The target is a phage antirepressor N-terminal domain-containing protein from Azospirillum, and the sequence used here may be just one domain of it. The binder is a 63-residue minibinder.

Target sequence: MKHELTTVEFHGATLIAVRGETPAETLVAMKPVVEGMGLDWEEQRRKLHRHPVLASALTFATVQMPGDDQRREWAFLPLTRVNFWLATVQPGRVTNPATKAKVIEYQTKCADVLFAHFFGKAAGVPVSLTQKLVLVREARLSGFSKAELQEMWIDLGLPATEGMKARVLRRQPDLFGSRPLGQA

Starting binder sequence: SIKFAIVLMKLVEKVIKDPKYTRKEFKKDLKKLLKGDYTQDDIEFALEIFALPRGIDDKDANQ

Predicted starting complex, target first:
Amino acid sequence: MKHELTTVEFHGATLIAVRGETPAETLVAMKPVVEGMGLDWEEQRRKLHRHPVLASALTFATVQMPGDDQRREWAFLPLTRVNFWLATVQPGRVTNPATKAKVIEYQTKCADVLFAHFFGKAAGVPVSLTQKLVLVREARLSGFSKAELQEMWIDLGLPATEGMKARVLRRQPDLFGSRPLGQA
Amino acid sequence: SIKFAIVLMKLVEKVIKDPKYTRKEFKKDLKKLLKGDYTQDDIEFALEIFALPRGIDDKDANQ
């Protein structure tokens, strides 16, 4: 498979990636990510090989990275597994204080999201209600329109009024799709 | 806040069930249940999210 380098935005960082034949197959080069966070590559590389969830998705490809005059073998994870890997990072190993704080915040939200997913669905109560509301509020602060916020509200499974549903339908006739809010 | 989330969801049930429940009534009830524990942004967020009908007493909003 020919590998064309690209970039992907992930939690405010620009990561080096390879796109597969479909857009959903974004593979992230892990060594630049690990070293960019100030983590030890050999320690994290061993984790990638040892941890069953990470190892099952670990992919190797020979590419020429920026600043390298040779093609070399690099380790890649699909973007979905980069999220999981980030949850496994020990914050005490992160050297940059601002990056450390973001890792702790991310891991805290991950724990809350997982709890809400498994226990909220089983109980029939949206246990992660405050987290869903935070997401909508952050989107509003980031400049999402009223219609986009209402669509996100519906996509998150929150109770919607008929007025909200009607507004979302008027926004999306034919060619203009809105991306659903993915889980972050 | 957790209190804001609980209060909002309680009122949303009424919004869905009662088509005559107005924007003005929703705002009043939201403020009452939060007992001063809210910011102006909390109120604006809640009002922006829901497309509530304006009341009959608001003659300029009967469009």
């Amino acid at each position: 498979m020919k590998h064309e380098l690209t970039t992907v935005e992930f939690h405010g960082a620009t990561l080096i990636a390879v796109r597969g034949e479909t857009p959903a197959e974004t593979l992230v080069a892990m060594k630049p990510v690990v070293e960019g966070m100030g983590l030890d590559w050999e320690e994290q590389r061993r984790k990638l090989h040892r941890h069953p969830v990470l190892a099952s998705a670990l992919t190797f490809a020979t590419v020429q990275m920026p600043g390298d005059d040779q093609r070399r073998e690099w380790a890649f994870l699909p973007l979905t597994r980069v999220n999981f890997w980030l949850a496994t990072v020990q914050p005490g190993r992160v050297t940059n204080p601002a990056t450390k704080a973001k890792v702790i915040e991310y891991q805290t939200k991950c724990a809350d999201v997982l709890f809400a997913h498994f226990f909220g669905k089983a109980a029939g109560v949206p246990v992660s209600l405050t987290q869903k509301l935070v997401l909508v509020r952050e989107a509003r602060l980031s400049g999402f329109s009223k219609a986009e916020l209402q669509e996100m509200w519906i996509d998150l499974g929150l109770p919607a009024t008929e007025g909200m549903k009607a507004r979302v339908l008027r926004r999306q006739p034919d060619l203009f799709g809105s991306r659903p809010l993915g889980q972050a | 806040s957790i209190k804001f989330a609980i209060v909002l969801m309680k009122l949303v049930e009424k919004v869905i069930k009662d088509p005559k429940y107005t924007r003005k009534e929703f705002k009043k009830d939201l403020k009452k249940l939060l007992k001063g524990d809210y910011t102006q942004d909390d109120i604006e967020f809640a009002l922006e999210i829901f497309a509530l009908p304006r009341g009959i007493d608001d003659k300029d909003a009967n469009q």

The site lies toward the C-terminal end of the target chain. Its helices contribute L129, T130, L133, V136, R137, R140, L141, K146, L149, Q150, W153, M164 and R167, and a loop adds L158, P159, A160 and T161. All structures and effects on binding described here are computed, not measured. Each variant is compared with the parent sequence, meaning the best design up to that point. Initially this is the starting binder, which cannot be placed on the target with confidence.

F45→W, in binder helix 3, leaves predicted affinity about the same. The substitution trades one aromatic side chain for a larger one, but neither version has a reliable binding mode, so there are no contacts to compare. F45 stays.

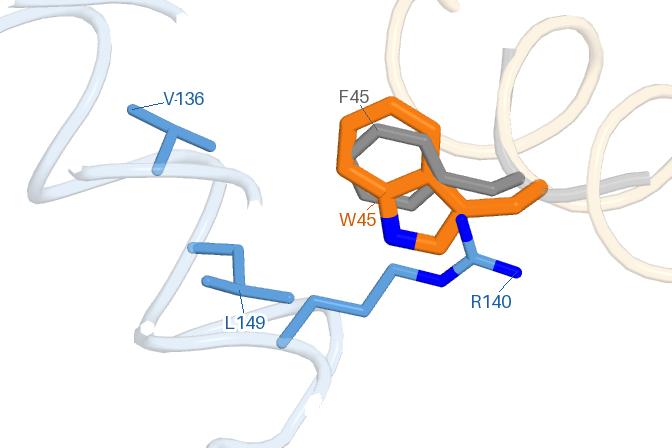
F45→W near target V136, R140 and L149, with the old binder laid onto the new pose; in all close-ups the old side chain is gray, the new one orange and the target's residues blue. Throughout, dashed lines are the polar contacts of just the one model drawn; the discussion ignores those that don't recur across predictions.

D41→V, also in helix 3, underperforms in silico. It replaces a negative charge with a β-branched hydrophobic group that is not well suited to helices. Either change could matter, but the placement remains uncertain and offers no way to tell. The parent keeps D41.

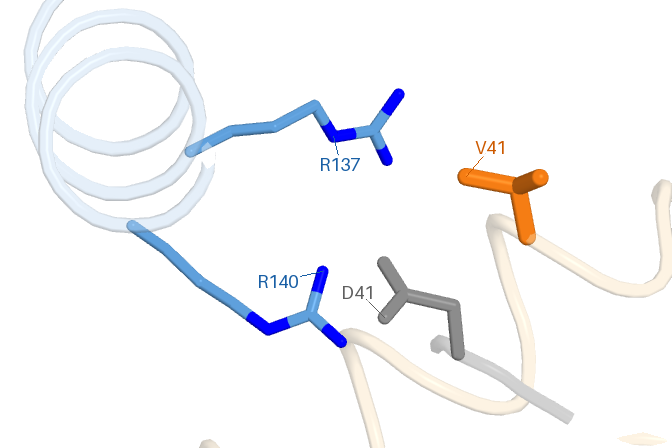
D41→V with target R137 and R140.

With I6→V in helix 1, predicted affinity is essentially unchanged. Shortening this side chain by one carbon does not settle the binder on the target, and the substitution is dropped.

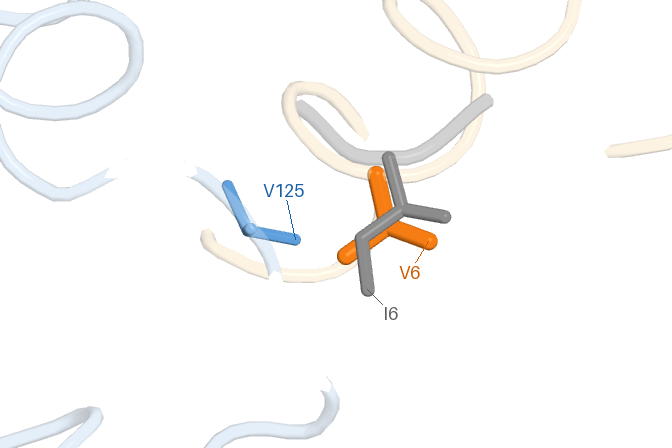
I6→V near target V125, with the old binder superimposed on the new pose.

F45→P is computed to be unfavorable. Proline removes the aromatic ring and has no backbone NH to donate to the helix, so it may distort helix 3. This is an inference from chemistry alone, as neither design docks convincingly. F45 is retained.

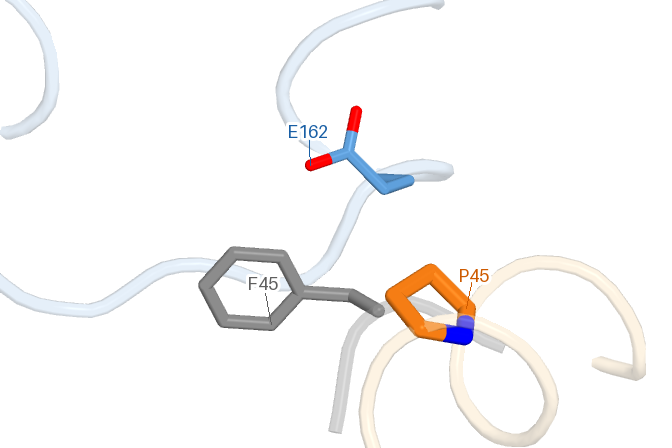
F45→P near target E162, with the old binder superimposed on the new pose.

L8→M, in helix 1, makes no appreciable difference in silico. Methionine is a more flexible hydrophobic residue of similar size, and the binding mode is as uncertain with it as with leucine. The parent is unchanged.

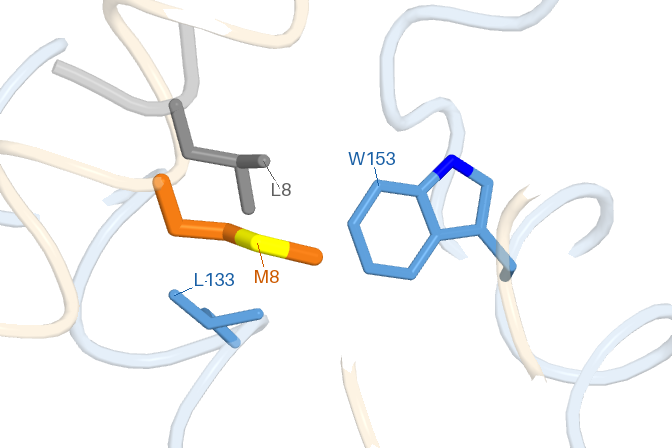
L8→M with target L133 and W153.

G55→D, in the loop after helix 3, increases predicted affinity. The binder now takes up a well-defined position, in which D55 forms a backbone hydrogen bond with target R167. Aspartate is less flexible than glycine and adds negative charge near a basic part of the target, and either property may help fix the complex. This variant becomes the parent sequence, and its contacts provide a baseline.

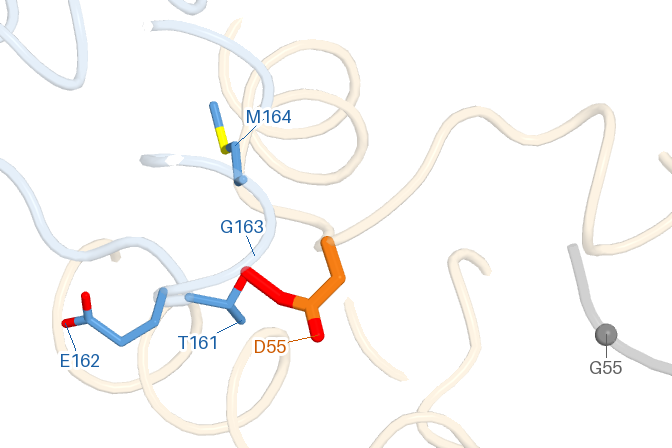
G55→D near target T161, E162, G163 and M164, with the old binder superimposed on the new pose.

The double substitution I16→A/P53→F performs about as well as the parent in silico. In helix 1, I16 rests against target P159, A160 and T161, whereas alanine only grazes T161. In helix 3, P53 makes glancing contact with target W153, P159, A160, T161 and M164, and phenylalanine sits more firmly against all of these but P159. Elsewhere, binder E13 loses P159, and binder L52 gains K146 while losing W153. A gain at position 53 may offset a loss at 16, but this variant cannot separate them. Neither substitution is kept.

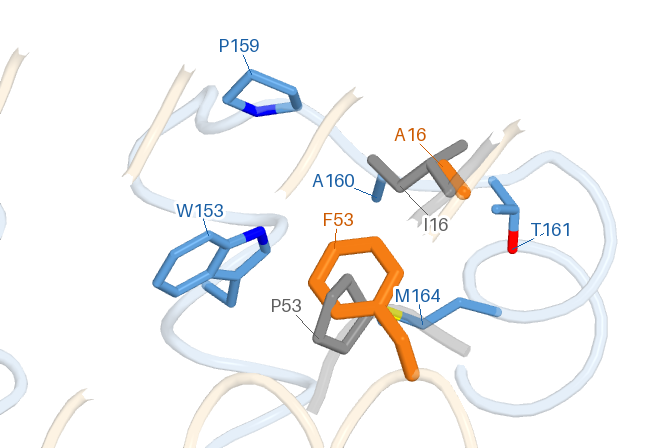
I16→A/P53→F with target W153, P159, A160, T161 and M164.

I49→F, in helix 3, has little effect on predicted affinity. Isoleucine lies against target W153. Phenylalanine keeps that contact, also reaches L149, Q150 and M164, and forms a backbone hydrogen bond with Q150. However, the binder sits differently on the target, so these contacts belong to another arrangement and cannot simply be added to those of the parent. I49 stays.

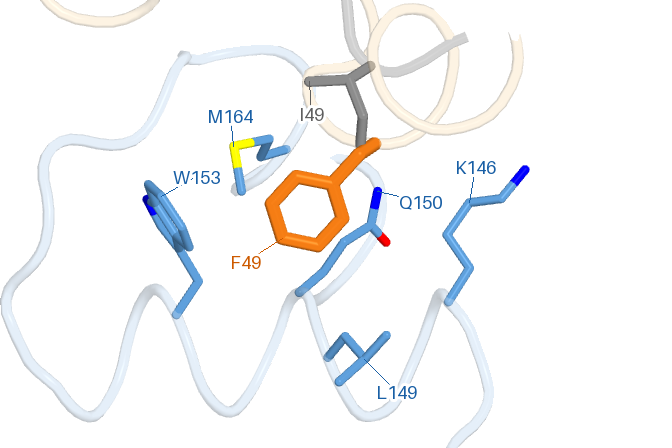
I49→F with target K146, L149, Q150, W153 and M164, with the old binder superimposed on the new pose.

F45→R is a far poorer predicted binder. In the parent, the F45 ring lies against target L133, V136, R137 and R140, a patch that offers aliphatic side chains and the nonpolar stems of arginines. With arginine at position 45, the complex no longer has a dependable structure. The likely cause is the loss of hydrophobic packing together with a positive charge placed beside the target's own. The substitution is discarded.

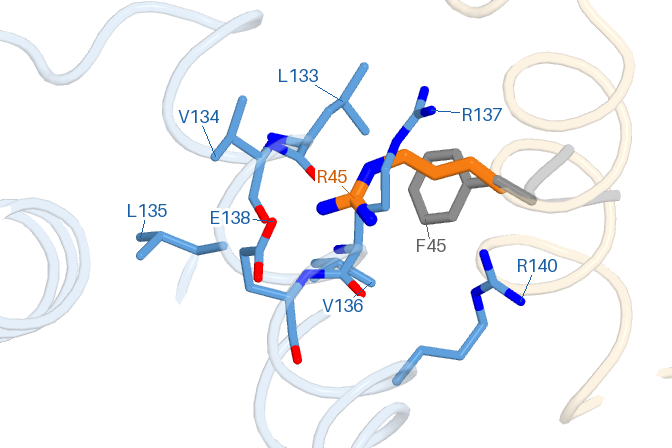
F45→R laid onto the parent's pose, with target L133, V134, L135, V136, R137, E138 and R140.

I2→M, at the start of helix 1, outperforms the parent in silico. Both side chains only brush target T130, so the contacts do not explain the gain. Methionine generally suits a helix better than isoleucine, which might contribute. M2 joins D55 in the parent sequence.

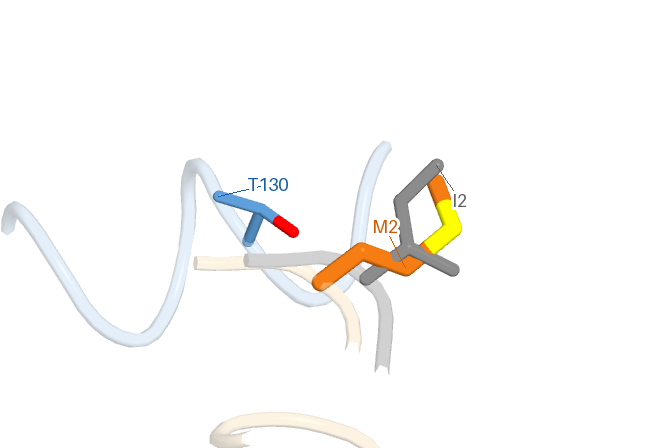
I2→M with target T130.

Predicted affinity is higher with P53→Q. In this parent, the helix 3 proline makes only light contact with target T161 and M164. Glutamine hydrogen-bonds to the backbone of P159 and T161, lies against A160 and T161, and adds a backbone hydrogen bond with T161. Nearby, binder D55 gains a hydrogen bond to Q150, while binder L52 loses contact with W153. A loop exposes backbone groups that a helix would satisfy internally, and the glutamine amide can pair with them as neither proline nor phenylalanine side chains can. This probably accounts for the gain, and Q53 is carried forward.

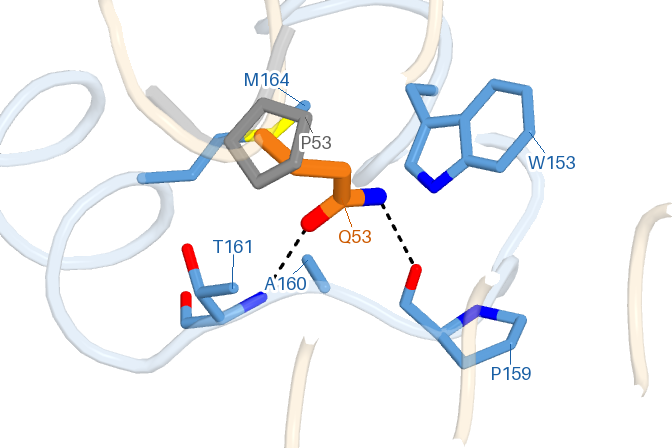
P53→Q with target W153, P159, A160, T161 and M164.

L52→I, in helix 3, leaves predicted affinity roughly where it is. Leucine contacts target K146, L149 and Q150 and forms a backbone hydrogen bond with Q150. Isoleucine preserves all of this and adds W153 and M164. Further back along the helix, however, binder F45 loses contact with R140 and binder E48 loses its salt bridge to the same residue. The gains and losses appear to cancel, and L52 is retained.

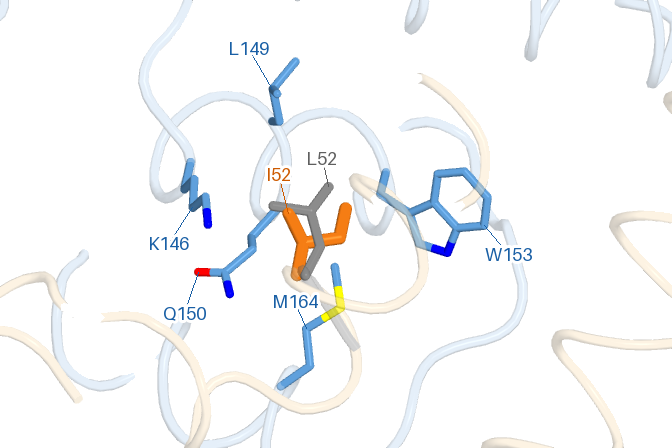
L52→I with target K146, L149, Q150, W153 and M164.

With I16→P, predicted affinity decreases sharply. The parent's isoleucine covers target P159, A160 and T161, while the proline variant cannot be positioned reliably at all. Alanine at this position, tested alongside P53→F, still allows a defined complex, so lost bulk is probably not the whole explanation. Proline may also disrupt helix 1 where it meets the target loop. I16 stays.

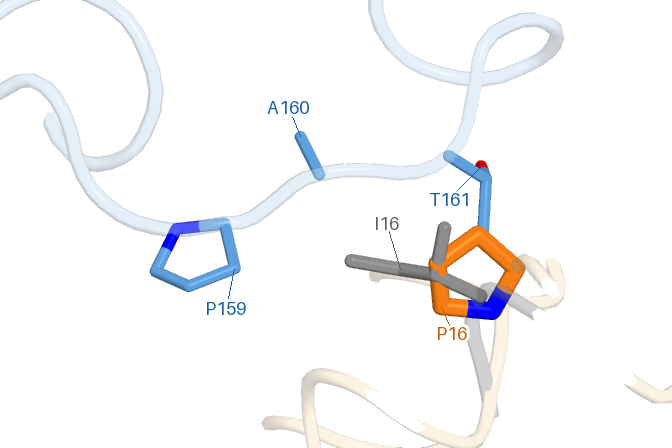
I16→P with target P159, A160 and T161.

D41→E/A51→N, both in helix 3, is computed to be favorable. D41 already forms salt bridges with target R137 and R140. The longer glutamate keeps both and also lies along R137. Position 51 has no persistent target contact as either alanine or asparagine. Elsewhere, binder F45 loses contact with R140, and the salt bridge from binder E48 to R140 is lost. An acid plausibly suits position 41, which also fits the earlier result with valine, but the gain cannot be assigned to either substitution alone. Both enter the parent sequence.

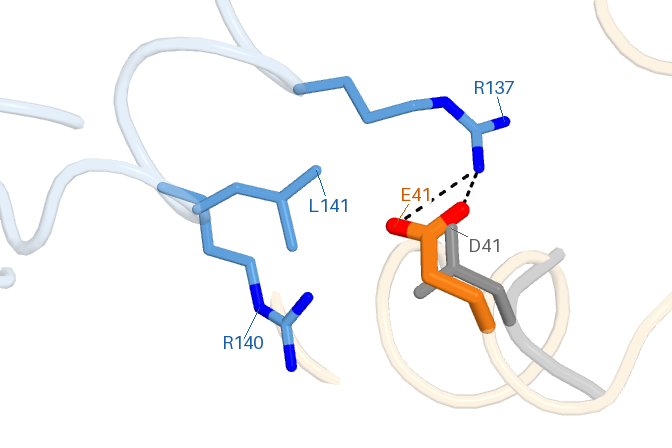
D41→E with target R137, R140 and L141.

F45→W, repeated on this parent, has lower predicted affinity. Phenylalanine contacts target L133, V136 and R137, whereas tryptophan gives up L133 and reaches R140. Binder E41 loses its salt bridges to R137 and R140 and its packing against R137, gaining only a backbone hydrogen bond with R137, although binder E48 recovers its salt bridge to R140. The larger ring seems to fit the patch less well and to disturb the neighboring charge pairs. Its neutral result in the starting binder may reflect the lack of a settled interface to disturb. F45 is kept.

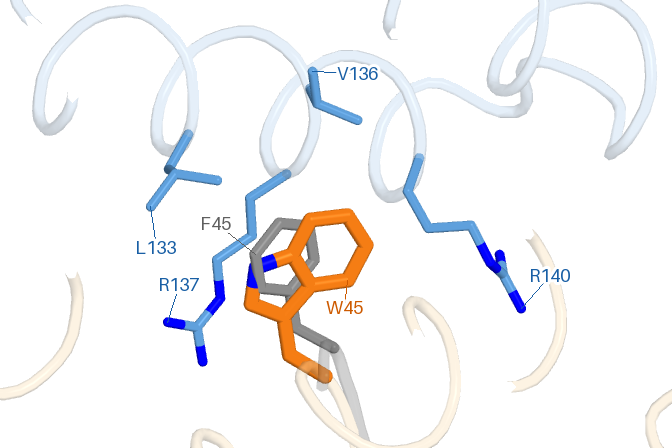
F45→W with target L133, V136, R137 and R140.

I16→A on its own underperforms in silico. Isoleucine spans target P159, A160 and T161, but alanine reaches only T161. Binder V12 picks up contact with P159, while Q53 loses its hydrogen bond to the P159 backbone and E41 no longer lies along R137. The bulk of I16 probably helps hold the target loop against the binder. This fits the idea that P53→F masks a cost in the earlier double substitution, though the parent sequences differ. I16 is retained.

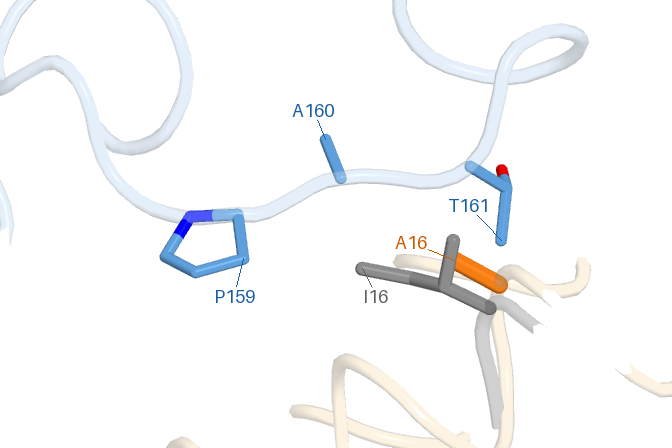
I16→A with target P159, A160 and T161.

The best design overall carries I2→M/D41→E/A51→N/P53→Q/G55→D. It is a far better predicted binder than the starting sequence, and its interface is modelled with confidence.

Final binder sequence: SMKFAIVLMKLVEKVIKDPKYTRKEFKKDLKKLLKGDYTQEDIEFALEIFNLQRDIDDKDANQ

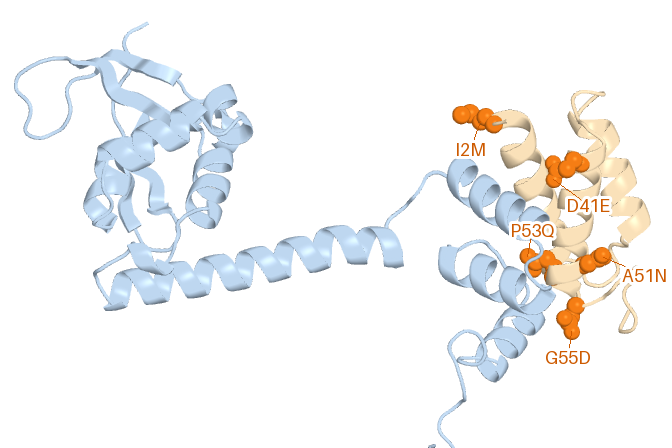
The final complex, with the target in pale blue, the binder in pale orange and the side chains that differ from the start as orange spheres.

For this target, the predictions favor a hydrophobic core with acidic residues at either end. On binder helix 1, A5, L8 and M9 together cover target L129 and L133, with M9 also reaching W153 and P159, and E13 lies against P159. Position 16 favors a bulky aliphatic residue over the P159–T161 loop. On helix 3, phenylalanine is the preferred residue of those tested at 45, against L133, V136 and R137. I49 meets W153, and L52 lies against K146, L149, Q150 and M164. Other hydrophobic residues are tolerated at 49 and 52 without predicted benefit.

Among the polar positions, 53 favors glutamine, which can hydrogen-bond to the backbone of the target loop. Acids complement the basic edges of the site: binder E41 pairs with R137 and R140, D42 with R137, and D55 with K146 and R167, while also hydrogen-bonding to Q150. M2 and N51 are retained without a clear interface role. The predictions disfavor proline at 16 or 45, a small side chain at 16, valine in place of the acid at 41, and a positive charge or an oversized ring at 45. Extra contacts at one position bring no predicted gain in the variants where they shift the binder or cost interactions elsewhere without compensation.